The starting design was a 126-residue nanobody (VHH) set against D,D-heptose 1,7-bisphosphate phosphatase from Dermacoccus. All structures and binding outcomes here were predicted by computer, not measured.

Target: MTVTPTREWLCGLAHEPLPRPTTAGGLDAVLLDRDGTLNILKPGYRTLGDFELLPGAAESVARLNALGVPVVLVTNQRGISTGALTWDALATVHAHLVEQLAAEGAHLDDIRLCPHASGECTCRKPSPGLIDAVVAENGWIGRKRTLFVGDAESDEEAAKAAGVHFLGVASDVGLIDVVDSVLTLWERPRSSTS

Starting design: EVQLLESGGGLVQAGDSLRLSCAASGRTISTYPMGWFRQAPGKEREFVAAILPFSGITYYADSVKGRFTISRDNAKNTVYLQMNSLKPEDTAIYYCAAAYILLLPRIKRPRAYDYWGQGTQVTVSS

Computed backbone of the complex, before any changes:
Amino acid sequence: MTVTPTREWLCGLAHEPLPRPTTAGGLDAVLLDRDGTLNILKPGYRTLGDFELLPGAAESVARLNALGVPVVLVTNQRGISTGALTWDALATVHAHLVEQLAAEGAHLDDIRLCPHASGECTCRKPSPGLIDAVVAENGWIGRKRTLFVGDAESDEEAAKAAGVHFLGVASDVGLIDVVDSVLTLWERPRSSTS
Amino acid sequence: EVQLLESGGGLVQAGDSLRLSCAASGRTISTYPMGWFRQAPGKEREFVAAILPFSGITYYADSVKGRFTISRDNAKNTVYLQMNSLKPEDTAIYYCAAAYILLLPRIKRPRAYDYWGQGTQVTVSS
Repeated sequence: MTVTPTREWLCGLAHEPLPRPTTAGGLDAVLLDRDGTLNILKPGYRTLGDFELLPGAAESVARLNALGVPVVLVTNQRGISTGALTWDALATVHAHLVEQLAAEGAHLDDIRLCPHASGECTCRKPSPGLIDAVVAENGWIGRKRTLFVGDAESDEEAAKAAGVHFLGVASDVGLIDVVDSVLTLWERPRSSTS
Repeated sequence: EVQLLESGGGLVQAGDSLRLSCAASGRTISTYPMGWFRQAPGKEREFVAAILPFSGITYYADSVKGRFTISRDNAKNTVYLQMNSLKPEDTAIYYCAAAYILLLPRIKRPRAYDYWGQGTQVTVSS
């Protein structure tokens, strides 16, 4: 019997509901870009042999996990559409990413990716489709309590289009650049003060 | 296209040990997260154990911790479940599963796994 993966990587349309935080912090969800936010940004597409986390990335994700908010990876991977990257190769890179995070007690709650080239969809950043899907599939998530962290202009544009907050990072520093700011945002009172 | 075939089930007495094998074909499983699930009559399929492909980190259901051990042999393209100190409540059909991509919060969820074997019966008599 042969099973071919379908749809689980198409703009998040076939994803499981995210875990709802049990505490009433200031954030409902944190969305992270991959390249330049979690792992070292390099030309081309990542393979198992060249995928390397940025310093402090796994520890920073663990600190976000400790808040109880879902942490979702949001990434463009046009190499799938162009044939430069196979689904097997991408799955292998992400399996390795998951294990590198686990080594520091960290995890991701979902991965949303766009496999399309420019003009082939509405999900590829800077379009907001991947972010919109997370919110639409999890009705308890407020856009004003959602944060997207990324290193590129397309990440900031996608966040603005989706009506969510954005924190930019230097692509050679990544998530550790802003993790304390994210914790501060989480600690803010919810609707009673704004 | 991964095909999984479980073997090693049977009828044993409480306290006995049994080793299940899951032979994979069609593709090498060296990069696949692998798991074991079980289903007793009238119950939903439940998580037993999982093993990650690169680190070899293992996960177990609370009901089997300390008694069951999952392992893999990449040279034989096979995953094992060593079951010690078996109890009547371990009676079930045991299924081997593989995931294309597996997020850790979903490791105990059958829906997170893409490839399944046909299962092997384990019956533990008192």

Residues are numbered sequentially along each chain, not by an antibody scheme. The binder's CDR2 gathered around the target's helical E99: L52 and P53 lay against it, F54 and S55 hydrogen-bonded to it, and F54 also rested on target L48, A95 and H96. In CDR1, R27 formed a salt bridge with target D88, and T31 touched target T92. CDR3 stretched from Y100 and I101, both on target A91, to R106, which paired with target D110.

## Step 1: S55->D

Binder S55 hydrogen-bonded to target E99 through both backbone and side chain. For the binder carrying S55->D, the predicted association with the target was strongly disfavored relative to the baseline, here the starting design. The variant could not be placed reliably. Aspartate probably clashed electrostatically with E99, offering a negative charge where serine had donated a hydrogen bond. S55 stayed.

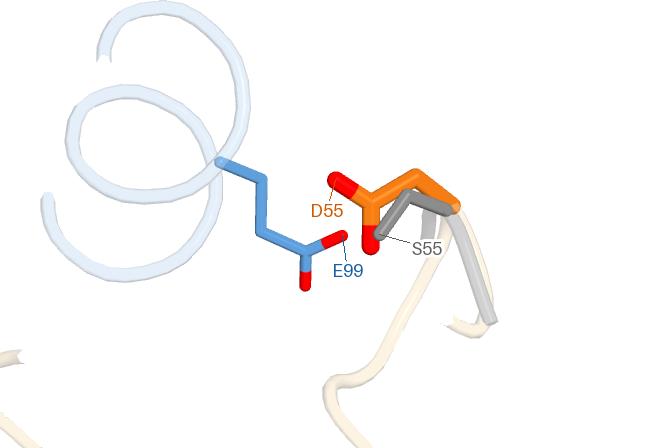
S55->D with the variant laid onto the earlier pose, the old side chain in gray, the new in orange and target E99 in blue. Only one of the repeated predictions is pictured each time, with dashes for its possible hydrogen bonds; the description keeps to bonds found in a majority of the models.

## Step 2: R111->K

R111, in the binder's CDR3, only grazed target E16. Swapped into the baseline, the R111->K change did not appreciably alter predicted binding. Lysine grazed E16 too, and keeping the positive charge at so marginal a contact presumably changed little. R111 was retained.

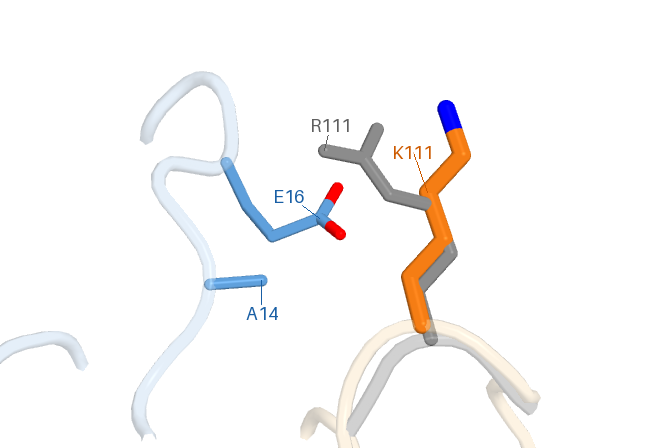
R111->K beside target A14 and E16.

## Step 3: G56->E

Binder G56, in CDR2, sat at the very edge of contact with target E99. All told, the G56->E variant was predicted to bind the target about as well as the baseline. Glutamate hardly reached E99 either, so its charge may have stayed far enough away to be harmless. The swap was not kept.

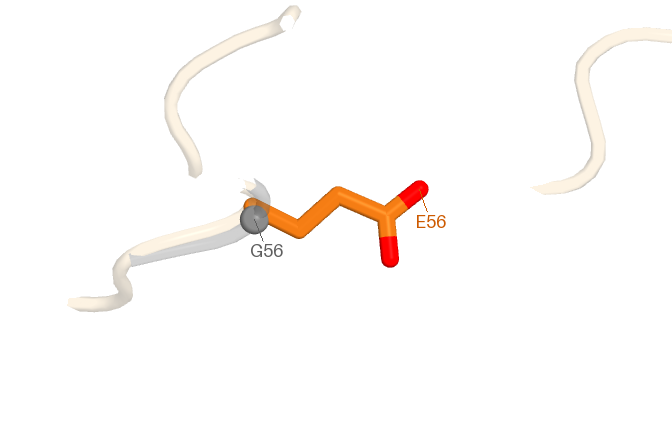
G56->E, with no target residue near enough to draw.

## Step 4: G56->R

The same glycine, just brushing target E99, was next given a positive side chain. For the binder carrying G56->R, the computed association was on par with the baseline. Arginine formed no salt bridge with E99. Binder I101 gained target V98, while binder Y100 lost contacts with target W87 and D88. With neither charge mattering, position 56 probably faced solvent. G56 stayed.

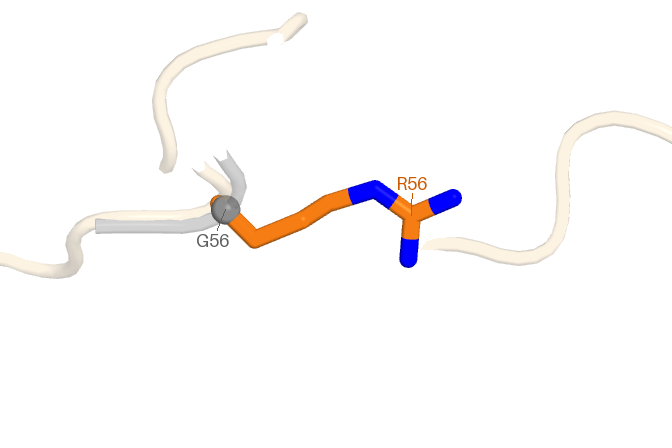
G56->R, with no target residue within drawing range.

## Step 5: I57->M

Binder I57, in CDR2, had no lasting contact with the target. Swapped into the baseline, the I57->M change boosted predicted binding and was carried forward. Methionine settled on target A102 and A103, and the pose shifted. Binder I101 and L103 met target L13, binder R106 hydrogen-bonded to the backbone of target A14, and binder Y100 stopped packing against target D88. The longer, flexible side chain likely reached a small nonpolar patch that branched isoleucine could not, though the shift may also have contributed.

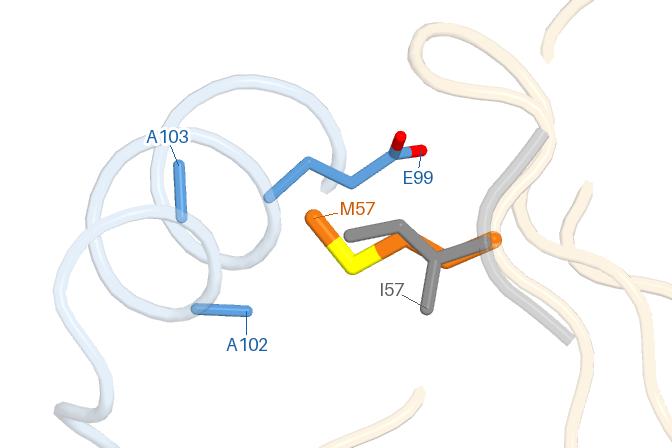
I57->M with target E99, A102 and A103.

## Step 6: L52->K

Binder L52, in CDR2, lay against target E99. All told, the L52->K variant was predicted to bind far more weakly and was dropped. Lysine still touched E99 but made no salt bridge, the pose moved, and binder L104 came off target V98 and A102. A charge in this packed spot may have cost more in lost hydration than the nearby acid repaid.

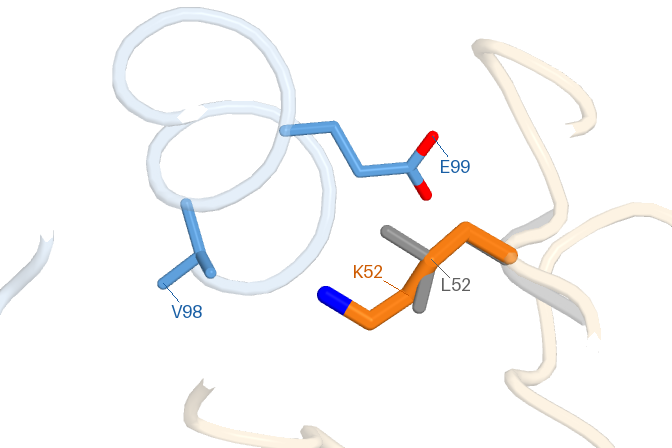
L52->K next to target V98 and E99.

## Step 7: F54->G

Binder F54 nestled among target L48, A95, H96 and E99, with its backbone hydrogen-bonded to E99. For the binder carrying F54->G, the modelled association was heavily disfavored relative to the baseline. Glycine held no stable contact, binder P53 lost target E99, and binder I101 lost target L13. The ring appeared to anchor CDR2 on the helix, and F54 stayed.

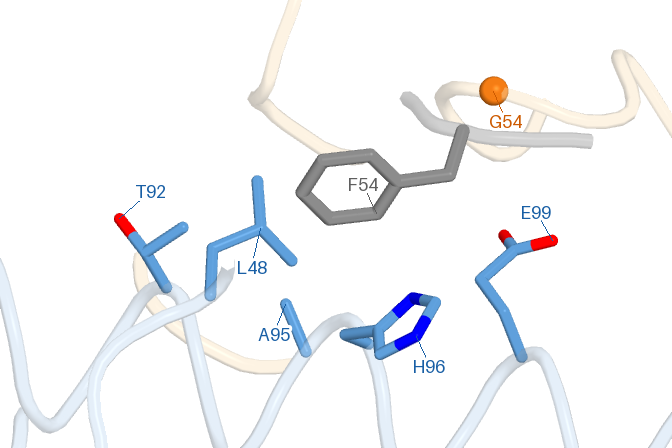
F54->G among target L48, T92, A95, H96 and E99.

## Step 8: Y100->R

In this baseline, Y100 of the binder's CDR3 rested only on target A91. Swapped in, the Y100->R change strengthened predicted binding and joined M57 in the baseline. Arginine packed against target W87 and A91 and formed a salt bridge with D88. It probably suited this site because its long stem could cover nonpolar surface while its charged tip met the acid.

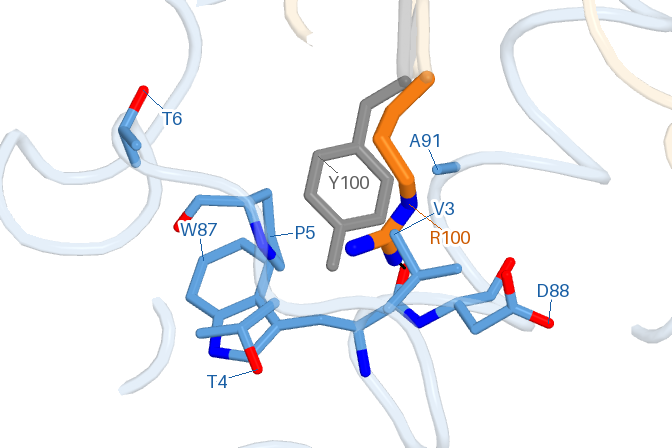
Y100->R with target residues including P5, W87, D88 and A91.

## Step 9: P53->G

Binder P53, in CDR2, leaned on target E99. All told, the P53->G variant was predicted to bind more strongly and became the baseline. The glycine backbone hydrogen-bonded to E99. Binder R100 gained target T92 as binder T31 lost it, binder I101 gained target A95, and binder L104 lost target V98. Proline has no backbone NH, so the likely benefit was a new donor for E99, perhaps helped by glycine's flexibility.

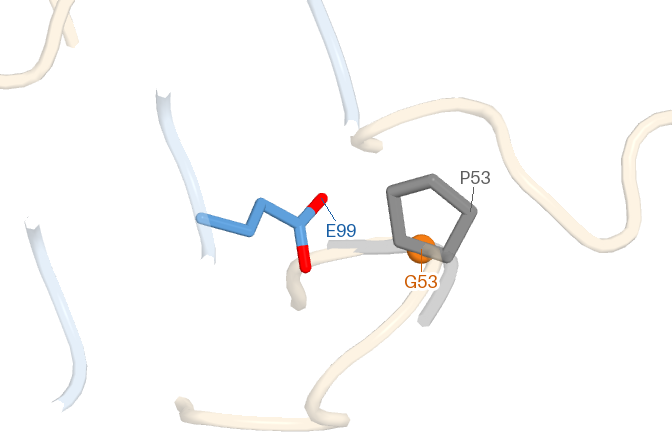
P53->G beside target E99.

## Step 10: I101->Y

Binder I101, in CDR3, sat against target W9, A91 and A95. For the binder carrying I101->Y, the predicted association was strongly disfavored relative to the baseline. No dependable pose emerged, so there were no new contacts to interpret. Tyrosine may have been too bulky for a snug nonpolar space beside the helix. I101 stayed.

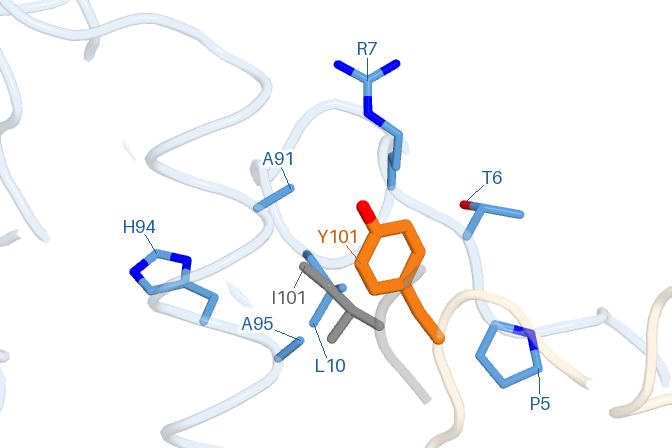
I101->Y with target residues including L10, A91, H94 and A95.

## Step 11: R100->F

Binder R100 now formed a salt bridge with target D88, hydrogen-bonded to that residue's backbone and to T92, and packed against A91 and T92. Swapped into the baseline, the R100->F change impaired predicted binding and was discarded. Phenylalanine touched only target R7, and binder I101 traded target A91 for V98. The ring presumably could not make up for arginine's polar bonds.

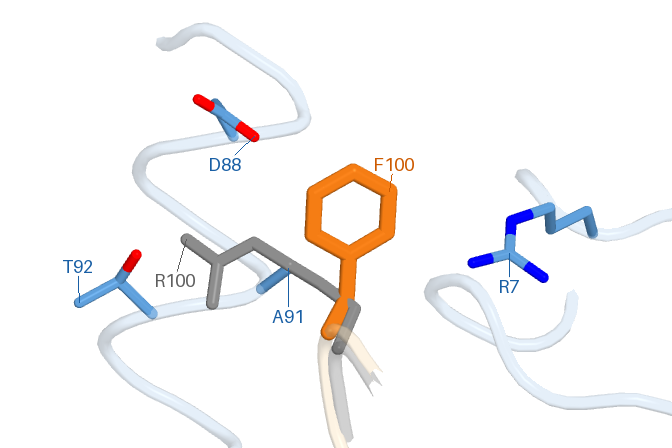
R100->F with target R7, D88, A91 and T92.

## Step 12: Y115->W

Binder Y115, at the end of CDR3, made no consistent target contact. All told, the Y115->W variant was expected to bind much as the baseline did. Tryptophan reached target P5, while binder I101 lost target A95. Either the two changes offset each other or this peripheral contact was worth little. Y115 was retained.

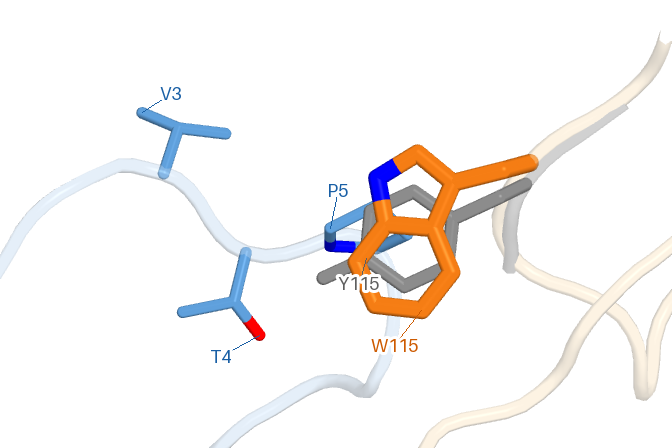
Y115->W near target V3, T4 and P5.

## Step 13: F54->G

Now next to G53, binder F54 still contacted target L48, A95, H96 and E99. For the binder carrying F54->G in this setting, the computed association was again strongly disfavored. This time glycine kept the backbone hydrogen bond to E99, which suggested that losing the ring's packing was costly in itself. F54 stayed.

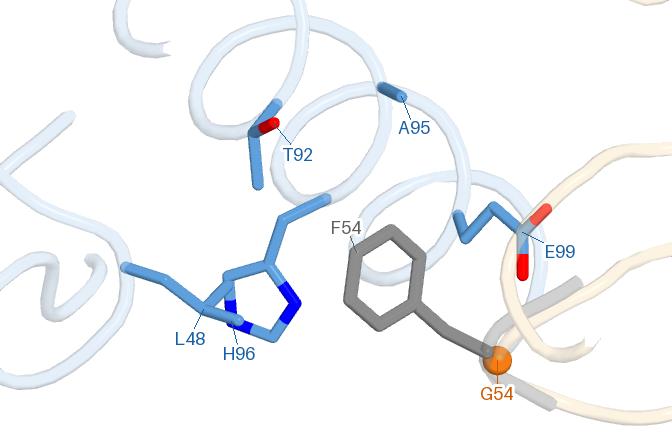
F54->G with target L48, T92, A95, H96 and E99.

## Step 14: L104->W

Binder L104, in CDR3, rested on target A102. Swapped into the baseline, the L104->W change weakened modelled binding and was not kept. Tryptophan left A102 and merely skimmed target H107, although binder L103 gained target V98. The large ring probably could not sit where leucine had.

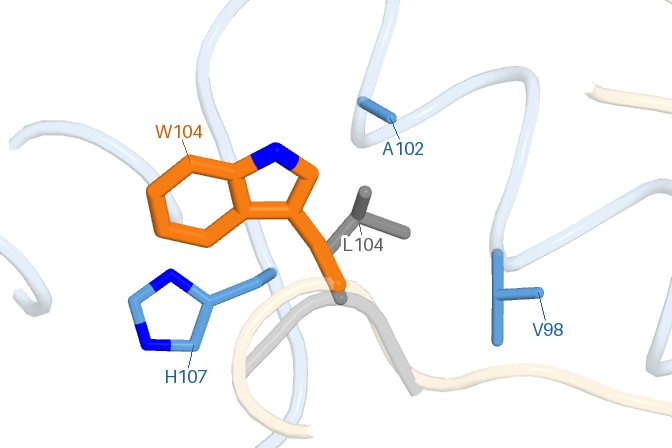
L104->W with target V98, A102 and H107.

## Step 15: R106->N

Binder R106, in CDR3, formed a salt bridge with target D110 and a hydrogen bond to the backbone of D109. All told, the R106->N variant was predicted to bind far more weakly. Asparagine found no steady partner, the pose shifted, and binder R100 lost its packing against target A91 and its hydrogen bonds to T92 and the D88 backbone. Short and neutral, asparagine likely gave up a tether that positioned the rest of CDR3. R106 stayed.

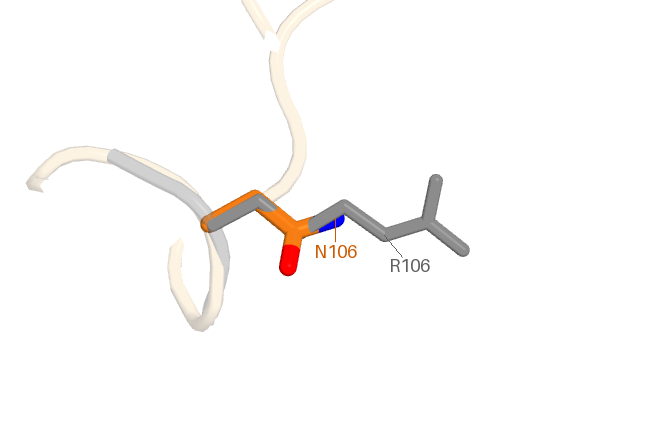
R106->N with the old binder laid onto the new pose and no target residue close enough to draw.

## Step 16: R100->Y

This swap restored the original tyrosine at binder position 100, where arginine engaged target D88, A91 and T92. For the binder carrying R100->Y, the predicted association was disfavored relative to the baseline. Tyrosine lay against target W9 and A91 without polar bonds. Together with steps 8 and 11, this pointed to charge pairing and hydrogen bonding around D88 as arginine's advantage. R100 was retained.

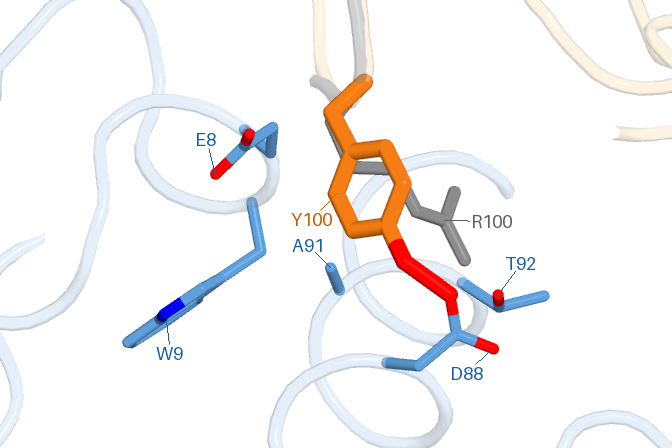
R100->Y with target E8, W9, D88, A91 and T92.

## Step 17: R111->Y

By this baseline, binder R111 had formed a salt bridge with target E16. Swapped in, the R111->Y change left predicted binding about the same. Tyrosine packed against E16 instead. The bridge was perhaps exposed to solvent and modest enough for packing to replace it. R111 stayed.

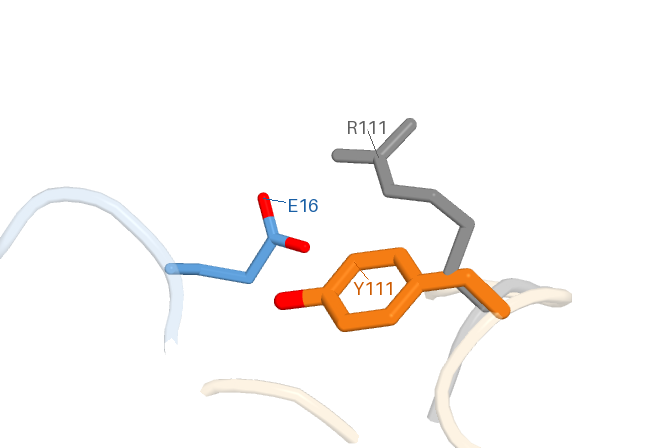
R111->Y beside target E16.

## Step 18: F54->R

Binder F54 remained seated on target L48, A95, H96 and E99. All told, the F54->R variant was predicted to bind more weakly and was dropped. Arginine kept the L48 contact and the backbone bond to E99 but lost the other packing, and binder R100 stopped packing against target T92. Its stem may have partly stood in for the ring, which would explain a smaller penalty than glycine's.

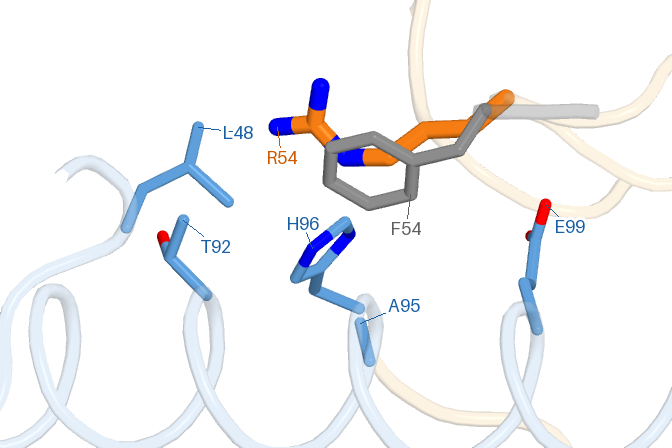
F54->R among target L48, T92, A95, H96 and E99.

## The final design

The best design carried I57->M, Y100->R and P53->G. Its predicted binding was far better than the starting design's, and its interface was modelled with confidence.

Final sequence: EVQLLESGGGLVQAGDSLRLSCAASGRTISTYPMGWFRQAPGKEREFVAAILGFSGMTYYADSVKGRFTISRDNAKNTVYLQMNSLKPEDTAIYYCAAARILLLPRIKRPRAYDYWGQGTQVTVSS

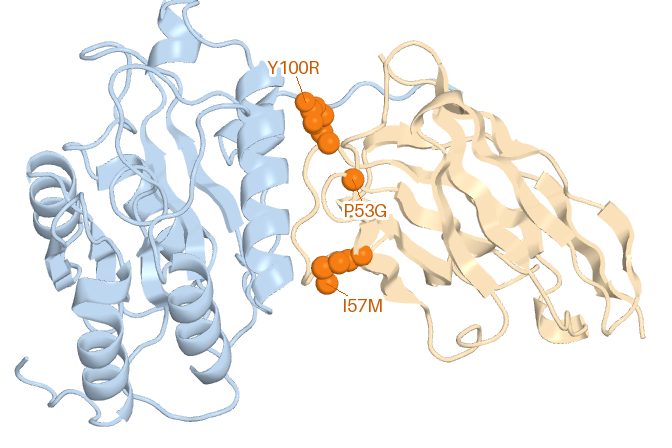
The final complex, with the target in pale blue, the binder in pale orange and the side chains changed from the start as orange spheres.

The predictions favored a binder that met three target acids, D88, E99 and D110, with well-placed partners. At D88 and D110 these were the long, positive arginines at binder positions 100 and 106. E99 instead took neutral hydrogen-bond donors: the backbone of binder residues 53 to 55, with glycine preferred to proline at 53, and the S55 hydroxyl. Around these polar anchors, the predictions favored nonpolar binder side chains of fitting size: an aromatic ring at 54, methionine at 57 reaching target A102, isoleucine at 101, and leucine at 52 and 104.

They argued against an acid at binder position 55, a positive charge at 52 or 54 despite the nearby E99, glycine at 54, aromatic rings at 100, 101 or 104, and a short neutral residue at 106. The swaps tried at 56, 111 and 115 made little predicted difference, so those positions looked the most free to vary.